# Minibinder variants against an archaeal ABM domain-containing protein

Target, an ABM domain-containing protein from Archaea: MRLTYIEIVKQKVISSRPLGKSMYCRVNHIQFEASKGDEIMELLESKRATMEALPGIQSICTIVTGEGEITSFAVYDTKDNFDAAAAEVGKIMGGFAAYFTAPPVSKEGPAIFNL

Starting binder: DEEDYLGFILYFEDMKDLKFLFDMFAEAKKEGKTSEENLNFFFEFLKYYIKYVELSKKDAEELKKLIKEAVKSGVLTKEQGEELERLVDEKMNQ

Structure prediction before any mutation:
Amino acid sequence: MRLTYIEIVKQKVISSRPLGKSMYCRVNHIQFEASKGDEIMELLESKRATMEALPGIQSICTIVTGEGEITSFAVYDTKDNFDAAAAEVGKIMGGFAAYFTAPPVSKEGPAIFNL
Amino acid sequence: DEEDYLGFILYFEDMKDLKFLFDMFAEAKKEGKTSEENLNFFFEFLKYYIKYVELSKKDAEELKKLIKEAVKSGVLTKEQGEELERLVDEKMNQ
């Protein structure tokens, strides 16, 4: 049996398994047209309640990292809740997609140090 | 780069989720909120989607319908729509 390329990429993306029940995080680096900053901020506020309702969400911090560029860092209490949130995260990201000028650059992993 | 598109594609493997993206771009276009750069991102995304996502015959027919609607709404150019439909046909004949 042959895996499709997308199945191989999925395995690659999820192949790192955290030990124990550490918190689990996602970083999104998003590029958008620089003139749309106010619209991006309005859209973020419109999604606040939806984001607060994400399974196990502990914090979301979104920072300006350049002209037409934001970076968002999300912390979940467990990887299980991180995984459970994926469908809703996809819907949220889809709501931003018409502002994107490049695909989001995303990373995920277990937290190894918190204050 | 190509891996960044694949990461994003994973959210939209279901045709309902892909239709949601088409609707978001159509709405943004209608409201005058799109740029050439926004629309080019979507065209590139669709090229990678067709290349890497397994499509049933039913899903391929639905995708071609969505592409035609996107051309009519101006989200895609006529040339872009023709290229994407050719890619769908090519994939279904493999």

All structures here were modelled, so every effect on binding is a prediction rather than a measurement.

## Around the target's A97–P103 stretch

The first variant carried K33→M, in a binder loop where the lysine only grazed target K36, E39 and Y99. The replacement was predicted to make binding worse than in the starting design, which remained the reference. The methionine variant could not be placed reliably on the target. A charged side chain may suit this partly polar edge better than a hydrophobic one.

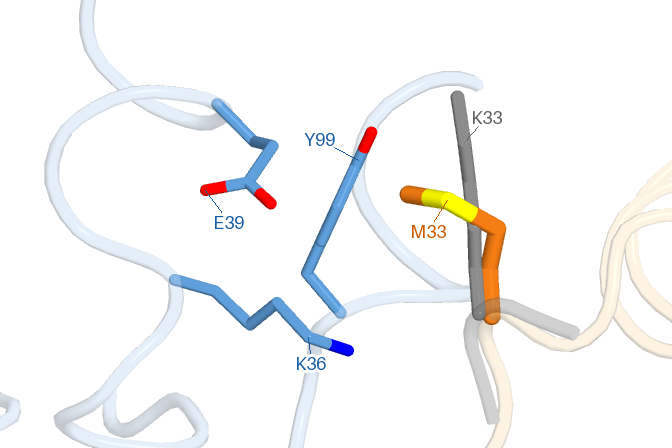
Binder K33→M beside target K36, E39 and Y99, with the old side chain in gray, the new one in orange and the target's residues in blue. Here and below, any dashes link polar atoms that lie close in one sampled model; the text goes by what most predictions agree on, which may be fewer bonds.

F41→R replaced a ring in binder helix 3 that lay against target loop residues F100, A102 and P103. With arginine there, the binder was predicted to grip far less well, and the reference was kept. No dependable arrangement of the complex emerged. The patch is nonpolar, so it probably offered little to offset the cost of burying a charge.

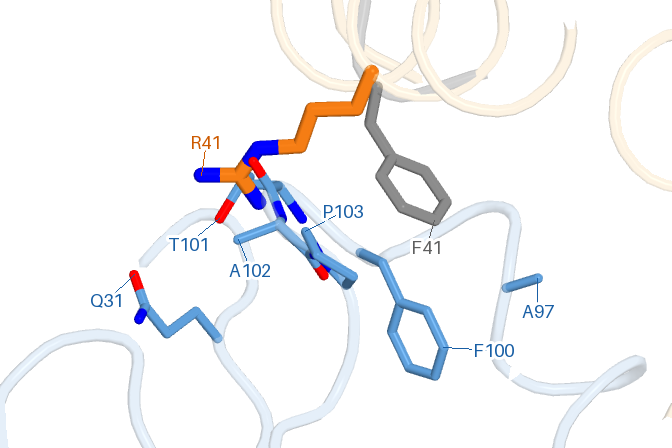
Binder F41→R, laid onto the reference pose, near target F100, A102 and P103.

Y11→T + F25→I + N38→Q changed binder helices 1, 2 and 3, respectively. Y11 had rested on target V89 and G90, F25 had covered target A97 and A98, and N38 had hydrogen-bonded to the backbone of target Y99 and F100. Computed binding strength was far lower than for the reference, and the set was dropped. The new contacts were uncertain. Losing the rings or lengthening the amide side chain could each have hurt, but their effects could not be separated.

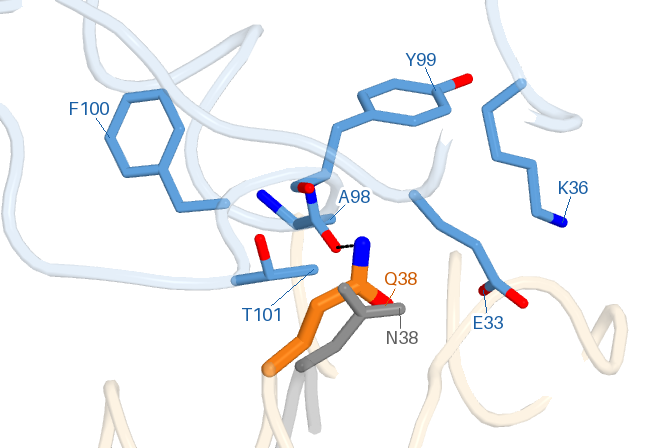
Binder N38→Q near target A98, Y99, F100 and T101.

F25→L, made alone, exchanged the binder ring over target A97 and A98 for a branched aliphatic group. The result was a large predicted decline in binding, so phenylalanine stayed. The model did not settle on a binding position. Alanines present a shallow surface, which leucine may have covered too poorly in this otherwise unchanged binder.

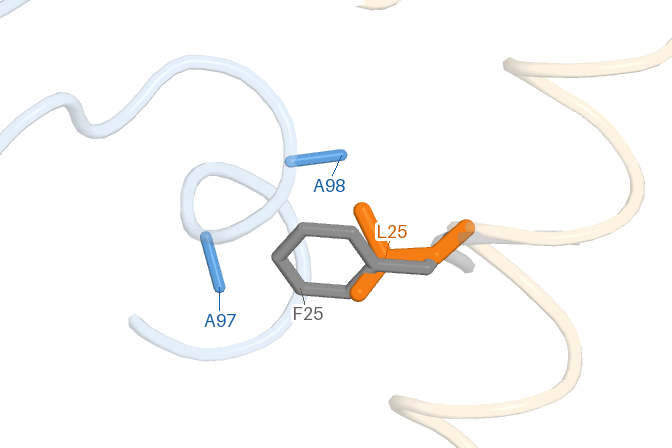
Binder F25→L, superimposed on the reference pose, beside target A97 and A98.

## The aromatic face and its surroundings

D1→A + E13→D + Y52→I involved the binder's N-terminus, a loop and helix 3. D1 had brushed target P103, while E13 and Y52 had no consistent partner on the target. Together the replacements made predicted binding far worse and were not retained. The bound geometry was unresolved, and the old contacts did not explain the loss. An effect on the binder's own fold was one possibility.

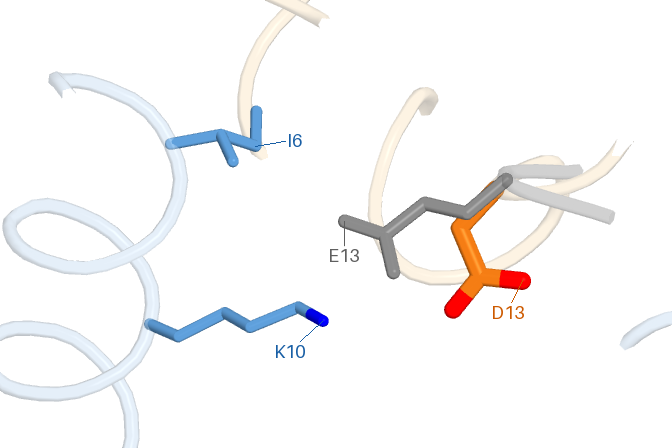
Binder E13→D, laid onto the reference pose, with target I6 and K10.

L10→W + N38→Y + F41→L enlarged a helix 1 residue that had no regular target contact and altered two interface positions in helix 3. Binder N38 had bonded to the backbone of target Y99 and F100, and F41 had covered target F100, A102 and P103. This binder was expected to hold the target far more weakly, leaving the reference in place. Its position was too uncertain to assign contacts. Disturbing both the polar and nonpolar attachments to the target loop was a plausible cause, though the bulky tryptophan could also have contributed.

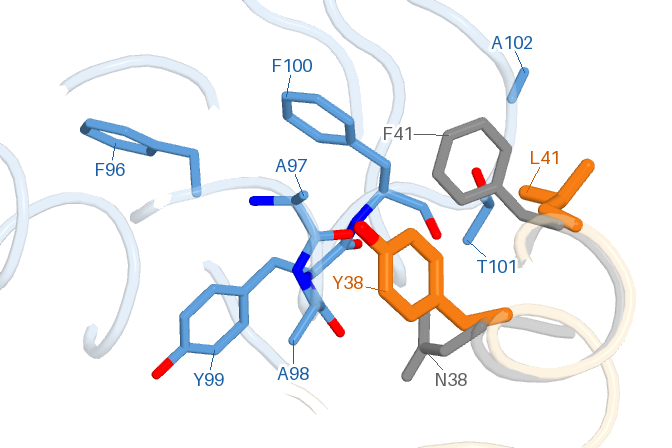
Binder N38→Y + F41→L, overlaid on the reference pose, along target F96 through A102.

F8→Q + Y11→S + E13→D put polar groups in place of two helix 1 rings and shortened a loop residue with no lasting target contact. Binder F8 had nestled against target A97, F100 and P104, and Y11 against target V89 and G90. Modelled binding strength fell far below that of the reference, and the variant was set aside. No trustworthy complex was obtained. Glutamine and serine probably could not supply the broad nonpolar surface of the rings, although no single replacement could be blamed.

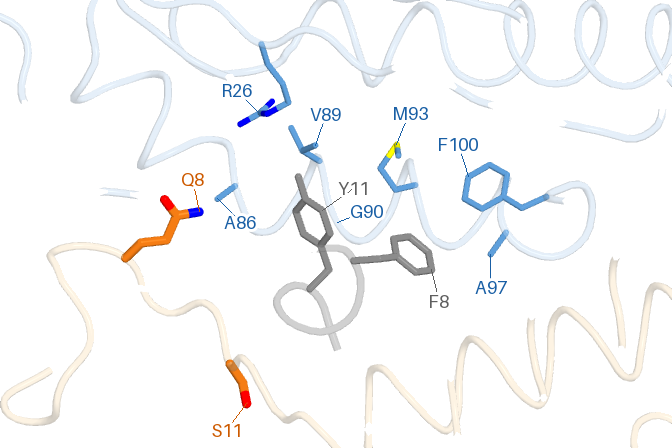
Binder F8→Q + Y11→S, laid onto the reference pose, near target V89, G90, M93, A97 and F100.

L6→R + F25→L + E37→G combined the leucine at binder position 25 with replacements in helices 1 and 3. L6 had made no persistent target contact, F25 had covered target A97 and A98, and E37 had leaned on target T101. The combination brought essentially no shift in predicted binding, and the reference was unchanged.

Binder L25 reached target A98 but not A97, G37 only skimmed target F100 and T101, and R6 found no regular partner. Elsewhere, binder S35 settled against target E33, while binder Y11 lost target V89 and L21 lost target G94. Since F25→L alone had been so costly, one or both of its companions apparently compensated. Removing a negative charge from the neighbourhood of target E33 may have been part of that.

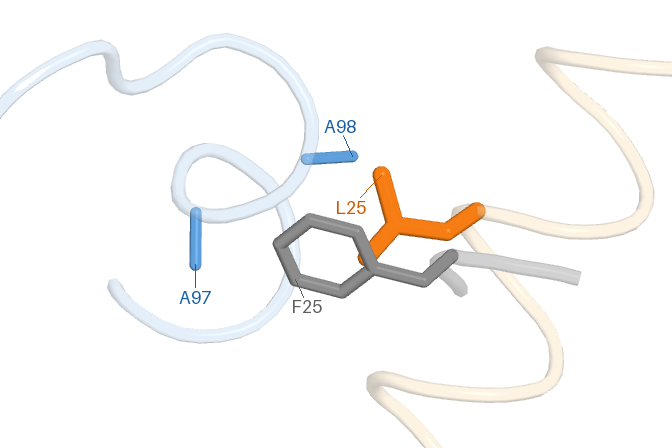
Binder F25→L facing target A97 and A98.

## Helix 1 and the target's G94–V105 surface

D4→G + F8→I + E54→R changed two helix 1 residues and a loop position. Binder D4 had lain against target P103 and V105, F8 had met target A97, F100 and P104, and E54 had no stable contact. These replacements made the binder worse in predicted binding and were not carried forward. Its placement was unclear. Glycine tends to loosen helices and isoleucine lacks the reach of phenylalanine, so either might have weakened the fit against the target prolines.

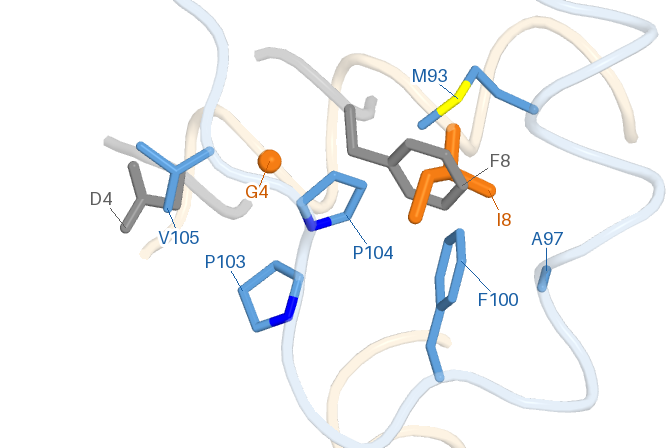
Binder D4→G + F8→I near target A97, F100, P103, P104 and V105.

L6→E introduced an acid into binder helix 1, where leucine had not consistently touched the target. With it, the computed grip was far weaker, so L6 was kept. No reliable pose resulted, and direct contacts gave no explanation. Arginine had been tolerated here in combination, so the added negative charge may have mattered more than the loss of leucine.

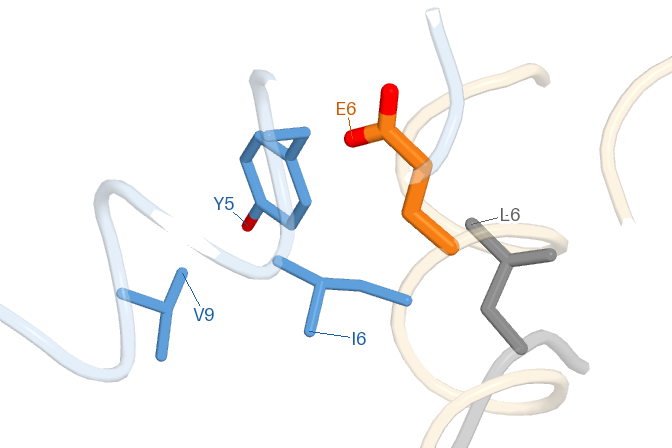
Binder L6→E with target Y5, I6 and V9.

F12→D + F41→N + Y52→E exchanged three binder aromatics for polar or acidic residues. Loop residue F12 had sat over target G94, F41 had covered target F100, A102 and P103, and Y52 had lacked a regular target partner. Predicted binding strength was far lower than for the reference, which stood. The model gave no clear bound arrangement. Glycine leaves backbone exposed for a ring to lie against, and losing that cover along with the ring at position 41 offered a likely, though unisolated, cause.

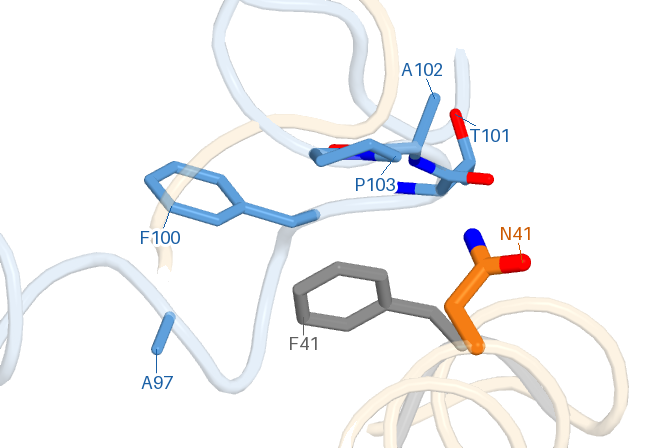
Binder F41→N, superimposed on the reference pose, beside target F100, A102 and P103.

D4→I + F8→Y + N38→V altered three interface residues. Binder D4 had touched target P103 and V105, F8 had fitted against target A97, F100 and P104, and N38 had bonded to the target backbone at Y99 and F100. Introducing them gave a decline in modelled binding, and none was adopted. The new contacts could not be established. Valine's side chain cannot hydrogen-bond and tyrosine brings a hydroxyl to a nonpolar site, either of which might account for the loss.

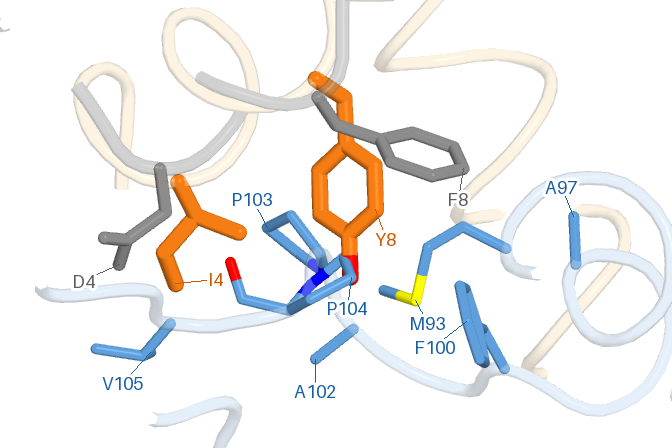
Binder D4→I + F8→Y, laid onto the reference pose, near target A97, F100, P103, P104 and V105.

## Helix 2 over the target's glycines

M24→V shortened the binder helix 2 side chain that rested on target G95. This single replacement made predicted binding far better, and the variant became the reference. V24 still touched target G95, and binder N38 gained close contact with target A98. Because glycine has no side chain, a partner helix can approach it closely. Compact valine may have allowed a snugger fit than the long, flexible methionine.

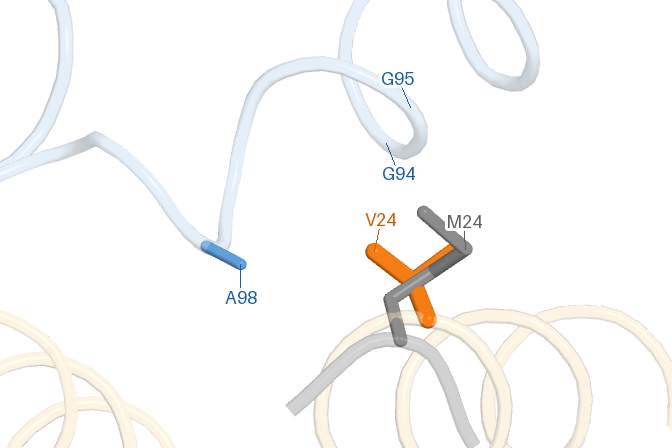
Binder M24→V beside target G94, G95 and A98.

## The rim and the target's F100 loop

D1→S + G7→H + E37→K was made on the V24 reference. Binder D1 had lightly touched target P103, G7 in helix 1 had no sustained contact, and E37 had leaned on target T101 close to the like charge of target E33. With these replacements the binder was predicted to grip better, and all three joined V24 in the new reference.

Binder S1 still only brushed target P103, H7 reached target S106, and K37 kept the contact with target T101. Binder N38 also gained a hydrogen bond to the backbone of target A98. Relief of charge repulsion and the added histidine contact were both plausible contributors, but neither was tested alone.

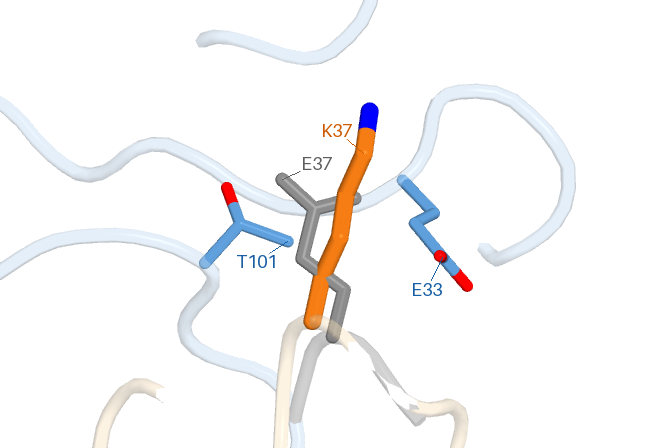
Binder E37→K near target E33 and T101.

F41→L, now on its own, trimmed the binder side chain covering target F100, A102 and P103. Computed binding strength was far below that of the updated reference, so F41 was retained. Leucine touched target F100, T101 and A102 but no longer reached P103. Binder H7 also lost target S106, and N38 lost its hydrogen bonds to the backbone of target A98 and Y99. Hydrophobicity alone seemed insufficient: the full ring probably helped seat the binder so that other contacts could form.

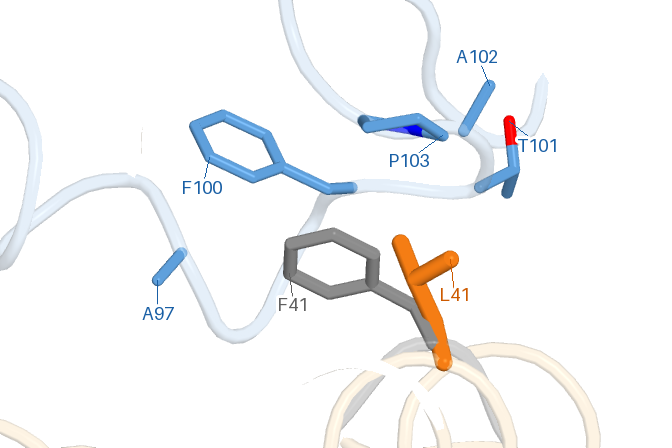
Binder F41→L against target F100, T101, A102 and P103.

N38→Y replaced the binder amide that hydrogen-bonded to the backbone of target A98, Y99 and F100 while nestling against A98 and Y99. It produced a large drop in predicted binding and was not kept. Tyrosine lay against those same target residues without the hydrogen bonds, and binder L6 picked up a contact with target Y5. The ring apparently could not substitute for a small amide able to both donate and accept bonds along the backbone.

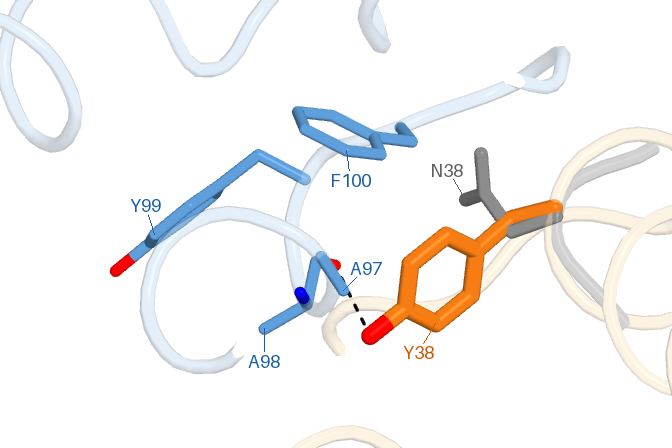
Binder N38→Y, with the reference binder laid onto the new pose, near target A97, A98, Y99 and F100.

## The whole interface

The best design overall carried D1→S + G7→H + M24→V + E37→K. It was predicted to bind far better than the starting design, and its interface was modelled with confidence.

Final binder: SEEDYLHFILYFEDMKDLKFLFDVFAEAKKEGKTSEKNLNFFFEFLKYYIKYVELSKKDAEELKKLIKEAVKSGVLTKEQGEELERLVDEKMNQ

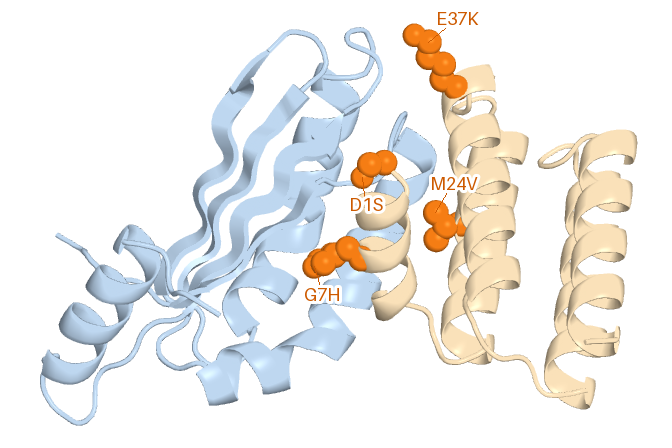
The final complex, with the target in pale blue, the binder in pale orange and the side chains that differ from the start as orange spheres.

The predictions favored a broad nonpolar face over the target's V89–A98 helical surface and the following loop. In the final model, binder F8 met target M93, A97, F100 and P104, Y11 covered target V89, G90 and M93, and F25 spanned target A97 and A98. Binder F12, F20, L21 and V24 gathered around target G94.

The clearest preferences came from single replacements in the binder: phenylalanine at 41 against target F100, A102 and P103, asparagine at 38 for the target's A98–F100 backbone, and compact valine rather than methionine at 24. At the rim, the predictions preferred lysine to methionine at binder position 33. Lysine at 37, beside target T101, and histidine at 7, against target S106, were favored only as a group with S1.

The predictions argued against arginine or leucine at binder position 41, tyrosine at 38, glutamate at 6, and combinations that stripped rings from the contact face. Leucine at 25 was tolerated only alongside other replacements, so phenylalanine remained the safer choice there.